Mutating a nanobody against a DUF4258 domain-containing protein

The target was a DUF4258 domain-containing protein from Fibrobacteraceae: MNIRISDHAKQHMASCSITEQEVRDLFDEKIPVVKAYQSKEYEDCIEILAEISGKYCKIVYSYITNTVTTAFKLRKNQWLKLTK

The starting nanobody, numbered sequentially rather than by an antibody scheme, was: EVQLVESGGGLVQPGGSLRLSCAASGVTFRSLVMGWFRQAPGKGREFVATHFTLGSVSRTNYADSVKGRFTISRDNAGNSVYLQMNSLRAEDTAVYYCLFLFRSGGGWVDNEAYWGQGTQVTVSS

Computed backbone of the complex, before any changes:
Amino acid sequence: MNIRISDHAKQHMASCSITEQEVRDLFDEKIPVVKAYQSKEYEDCIEILAEISGKYCKIVYSYITNTVTTAFKLRKNQWLKLTK
Amino acid sequence: EVQLVESGGGLVQPGGSLRLSCAASGVTFRSLVMGWFRQAPGKGREFVATHFTLGSVSRTNYADSVKGRFTISRDNAGNSVYLQMNSLRAEDTAVYYCLFLFRSGGGWVDNEAYWGQGTQVTVSS
């Protein structure tokens, strides 16, 4: 899958120790998606929840530009509330 | 070359129903996202409904303004998407566009979003 990853997303991913390959693996169905939904915060985006290498992650994906616009680690309590 | 063809628009009275269809022609691919968007005169393009599929997760999502009245669905092959619109209101008047984002499991495939040319829906008494 030839997704794009924005420079902004790359910076947040680096600070959370999320690699570009891990995000590409998610879109290549090598890492399970736990939940996905239309973002209320980000226009024309899907928010994807996945556990990546033991980290609870939110990946924000624009289906208009085929771009991961941001990605970051969630705290455990945030994850539990979103994945109920 | 992938082309999307919308149909099913028209003039309808408030409270009426319409069913929009959008078919992808040319080739068959797995869809990551299929969706419906609309644009009223003088406004930007607005999200209506999407169907997202990645791995074993499949989700439908709706704008709050249409939830409970509109239903998105797809055919089994994933080449067509539908929007059943019930209890139509004047504020639903817009040009409705379908969107497809295709994926491939391992080949050279264009991963850009494809938009239809639009179908007019007019709700007027």

All structures and binding outcomes described here were predicted by a model, not measured.

The first mutant changed L to I at positions 32 and 54 and R to L at position 103. It scored below the starting design, which remained the baseline. The leucines had rested against target residues including Y61 and F27, and R103 had formed a salt bridge with target E29. The mutant could not be placed reliably, so its contacts offered no explanation.

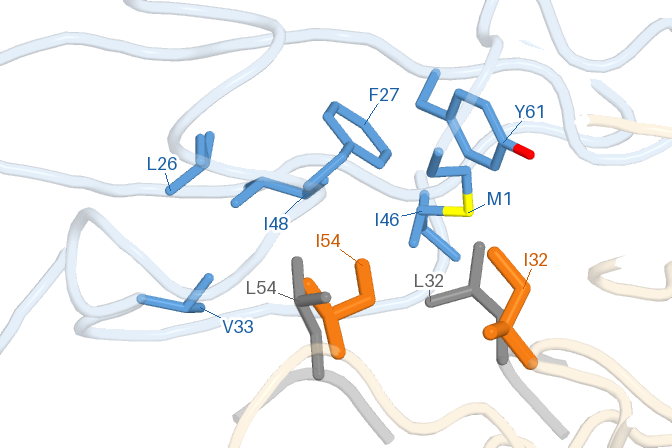
L to I at positions 32 and 54 near target F27, V33 and Y61, with old side chains gray, new ones orange and target residues blue. Dashes in these pictures mark polar contacts in a single prediction; some don't hold up in repeat predictions, and the text doesn't count them.

Next came T to V at position 50, L to K at 54 and V to E at 57, which also scored below the baseline. Valine cannot make the hydrogen bond T50 had made to target Q38, and charges probably suited hydrophobic target F27 and V33 poorly, but the pose was too uncertain to confirm this.

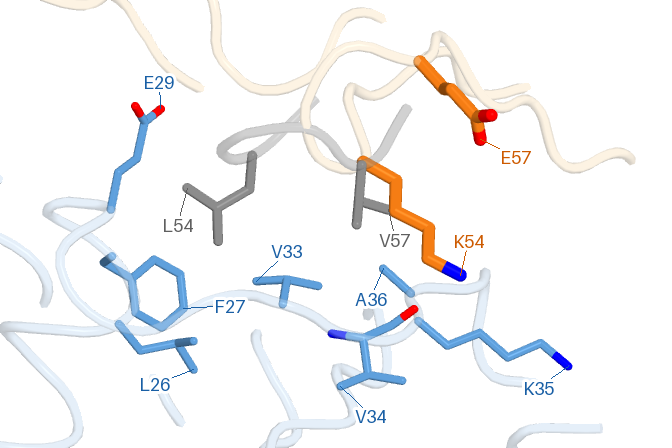
L to K at 54 and V to E at 57, laid onto the earlier pose near target F27 and V33.

Changing L to T at position 101, in CDR3, scored far above the baseline. Leucine had packed against target Y61 and Y63. Threonine kept the Y63 contact, hydrogen-bonded to Y61 and reached target N66, suggesting that a small hydroxyl-bearing side chain suited this partly polar spot. Binder A113 also met target I64. This mutant became the baseline.

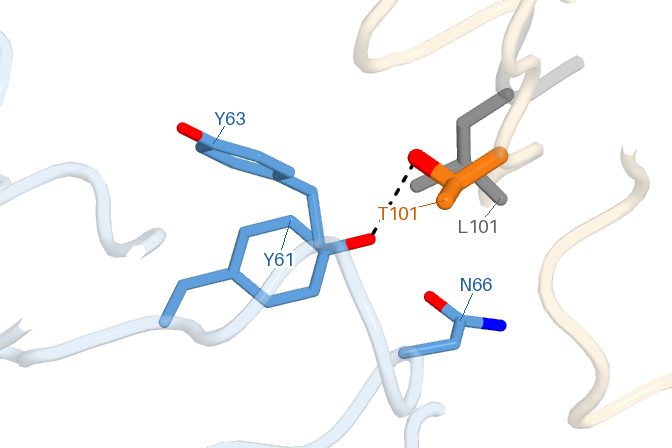
L to T at 101, with target Y61, Y63 and N66.

With G to H at position 55, the design scored below the baseline. Glycine had only grazed target E29, whereas histidine hydrogen-bonded to it and lay against target P32. However, binder F37 and T101 lost their packing on target I64 and N66, respectively, which may have outweighed the local gain.

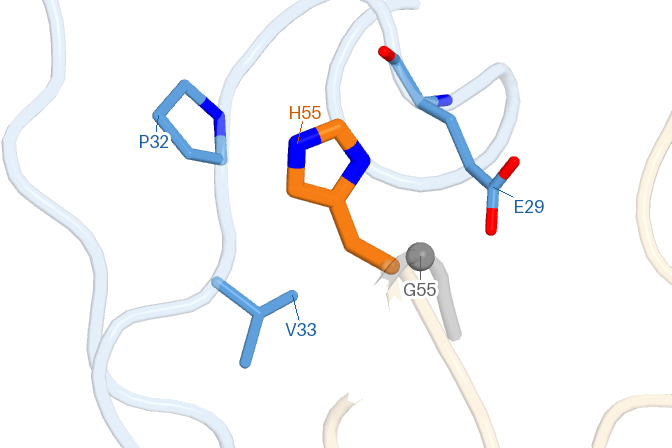
G to H at 55, with target E29, P32 and V33.

F to K at position 102 likewise scored below the baseline. Both residues only brushed target N66, but the neighboring binder T101 lost its hydrogen bond to target Y61, so the cost may have been indirect.

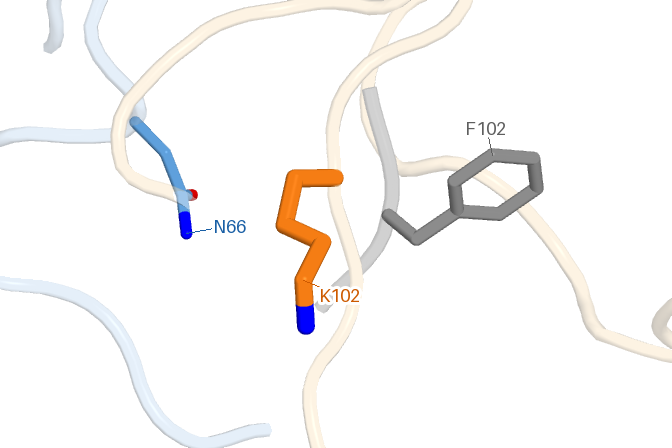
F to K at 102 near target N66, with the old binder laid onto the new pose.

A mutant combining R to L at positions 30 and 103 with G to D at 105 scored below the baseline. Both arginines had formed salt bridges with target E29, which the leucines scarcely reached, and D105 found no stable partner. Lost charge pairing was a plausible cause.

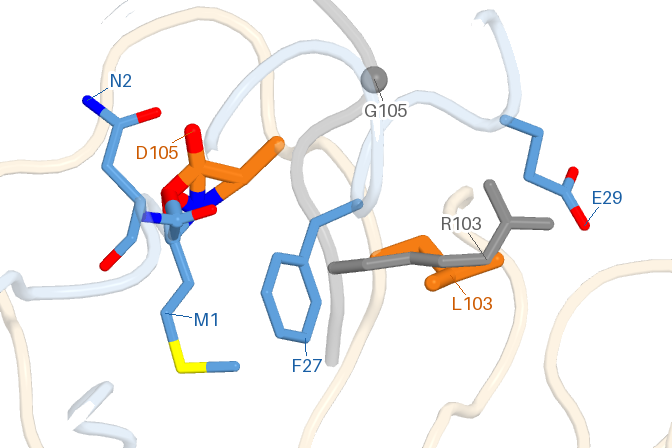
R to L at 103 and G to D at 105, with target M1, F27 and E29.

Together, G to T at position 105, V to Y at 109 and N to D at 111 scored above the baseline. G105 and V109 had made little contact, but T105 and Y109 formed backbone-to-backbone hydrogen bonds with target M1 and N2, respectively. Where N111 had engaged target R4, D111 packed on target M1 and bonded through its backbone to N2, R4 and N66. CDR3 seemed to have settled along the target's N-terminus, though no single mutation could be credited. All three were carried forward.

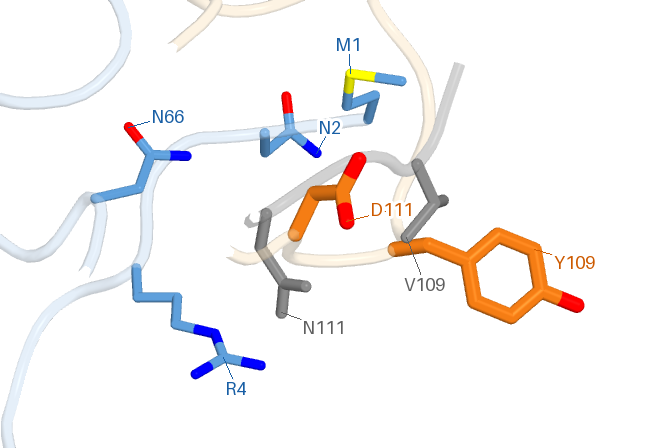
N to D at 111 and V to Y at 109, with target M1, N2, R4 and N66.

The next mutant carried F to Y at position 102, D to T at 111 and E to S at 112, and scored far below the new baseline. Positions 102 and 111 both let go of target M1, and serine could not replace the salt bridge from E112 to target R4. Any of these losses could have contributed.

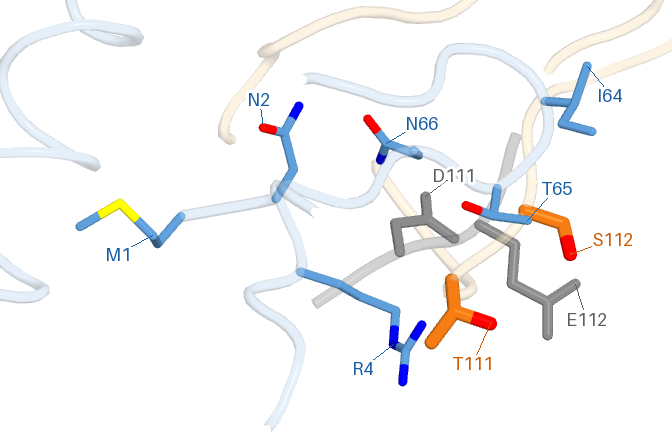
D to T at 111 and E to S at 112, with target M1, N2, R4 and N66.

F to Y at position 102 and D to T at 111, this time with S to T at 104, again scored far below the baseline. The hydrogen bond from S104 to target N2 disappeared, Y102 left target M1, and T111 kept only a backbone bond to target N66.

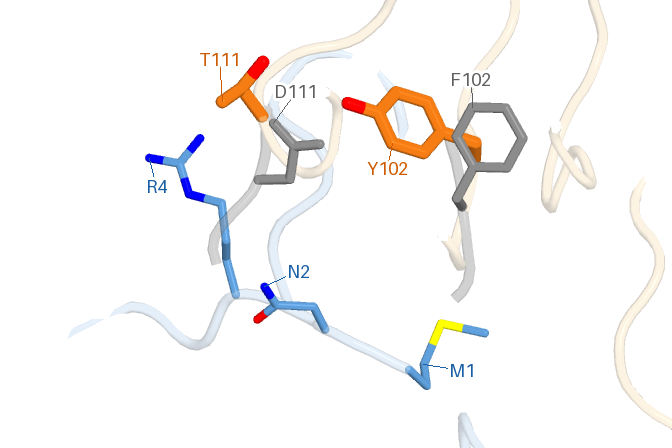
D to T at 111 and F to Y at 102, with target M1, N2 and R4.

On its own, F to Y at position 102 scored far below the baseline. Phenylalanine had packed against target M1, while tyrosine made no lasting contact. One added hydroxyl was therefore enough to do harm, perhaps because polarity here unsettled the loop, which would also fit the earlier lysine result.

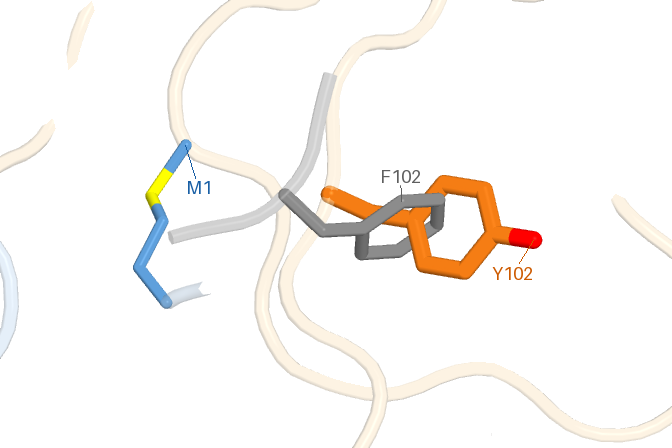
F to Y at 102, with target M1.

A to S at position 113 also scored far below the baseline. Serine kept alanine's contact with target I64 and added hydrogen bonds to the backbone of target Y63 and I64. Other contacts shifted, with binder V57 leaving target A36 and binder T101 leaving target N66, but the mixed gains and losses did not explain so large a drop.

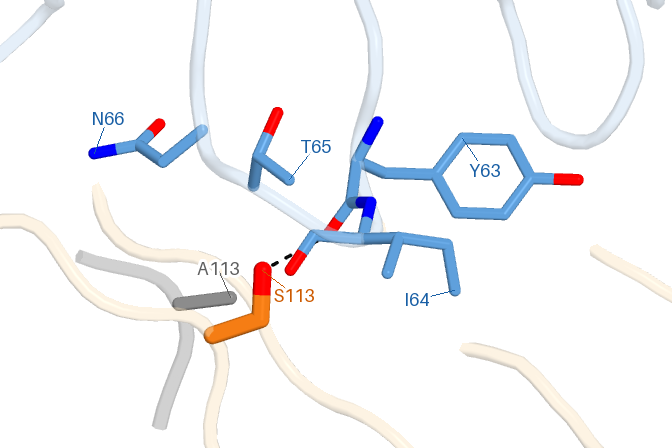
A to S at 113, with target Y63 and I64.

Combining F to Y at position 102, D to S at 110 and D to T at 111 gave a score far below the baseline. S110 gained a backbone hydrogen bond to target N2 but lacked aspartate's salt bridge to target R24, and positions 102 and 111 lost target M1. Since Y102 was harmful alone, the cost of that bridge remained unclear.

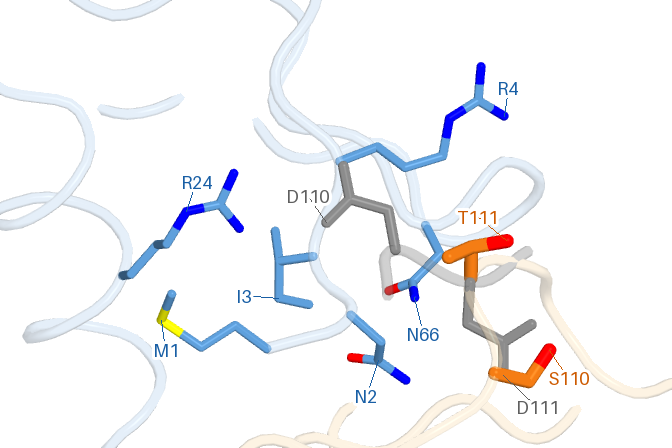
D to T at 111 and D to S at 110, with target N2, R4 and R24.

E to S at position 112, tested singly, scored below the baseline. Glutamate had packed against target R4 and formed a salt bridge with it, whereas serine only skimmed the surface. With no other contacts changing, this suggested that the longer, acidic side chain was useful.

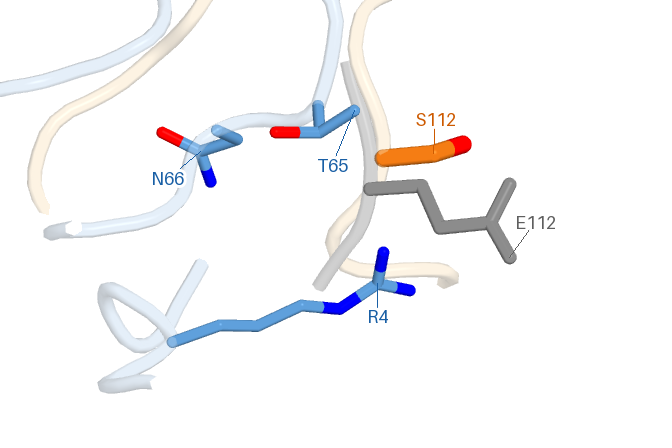
E to S at 112, with target R4, T65 and N66.

A mutant with L to M at position 32, R to S at 103 and D to N at 111 scored far below the baseline. M32 retained target Y61 but lost F27, and S103 gave up the salt bridge to target E29. N111 traded the contacts along the target's N-terminus for a hydrogen bond to target Y61. These effects could not be separated.

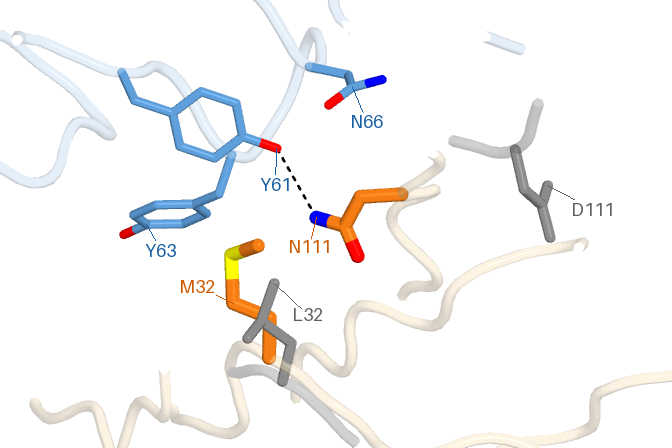
D to N at 111 and L to M at 32 near target Y61, Y63 and N66, with the old binder laid onto the new pose.

Changing F to I at position 29, in CDR1, put the score far below the baseline. The ring had rested on target M1, and isoleucine made no consistent contact. The shorter, branched side chain may have lacked the reach, or may have reshaped the loop.

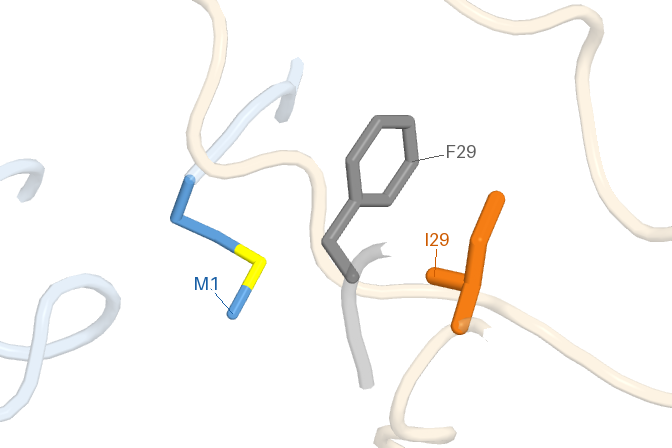
F to I at 29, with target M1.

S to T at position 104, D to Y at 110 and A to S at 113 together scored far below the baseline. The first two mutations removed the hydrogen bond to target N2 and the salt bridge to target R24. S113 again bonded to the target backbone, but had already proved unfavorable alone.

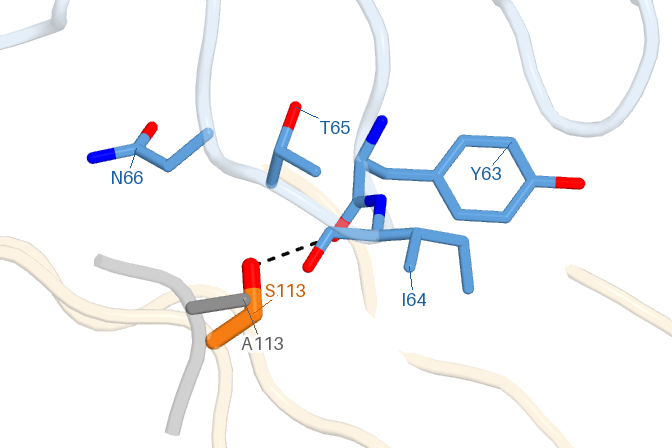
A to S at 113, with target Y63, I64, T65 and N66.

Another mutant joined S to T at position 104, D to T at 111 and A to S at 113, and scored far below the baseline. Positions 104 and 111 both lost their hydrogen bonds to target N2, and a new bond from S113 to the backbone of target Y63 apparently did not compensate.

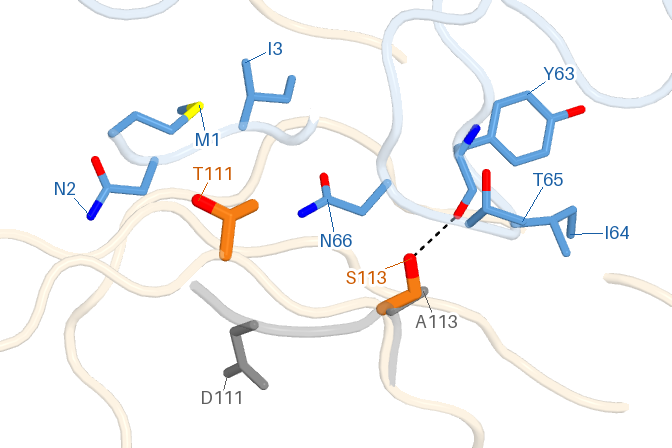
D to T at 111 and A to S at 113 near target N2, Y63 and N66, with the old binder laid onto the new pose.

The best design carried L to T at position 101, G to T at 105, V to Y at 109 and N to D at 111. It scored far above the start, and its interface was predicted with moderate confidence. Its sequence was: EVQLVESGGGLVQPGGSLRLSCAASGVTFRSLVMGWFRQAPGKGREFVATHFTLGSVSRTNYADSVKGRFTISRDNAGNSVYLQMNSLRAEDTAVYYCLFTFRSTGGWYDDEAYWGQGTQVTVSS

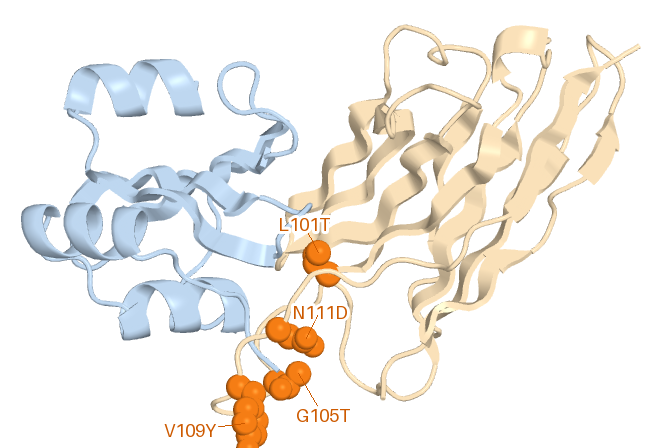
The final complex, with the target pale blue, the binder pale orange and the side chains that differ from the start as orange spheres.

Against this target, the predictions favored a small, hydrogen-bonding threonine at binder position 101, facing target Y61, Y63 and N66. They also favored a CDR3 backbone bonded to target M1 and N2, obtained with T105, Y109 and D111 together, and phenylalanines at binder positions 29 and 102 against target M1. Glutamate was preferred at binder position 112, opposite target R4. Less directly, combined mutants supported keeping binder R30 and R103 beside target E29, binder D110 beside target R24, binder S104 beside target N2, and hydrophobic side chains at binder positions 32, 54 and 57.

The predictions disfavored removing those charge pairs, adding polarity at binder positions 102 or 113, and placing histidine at 55, and every mutant that replaced binder D111 scored far lower. New hydrogen bonds alone did not ensure better predicted binding, so each had to be weighed against changes across the rest of the interface.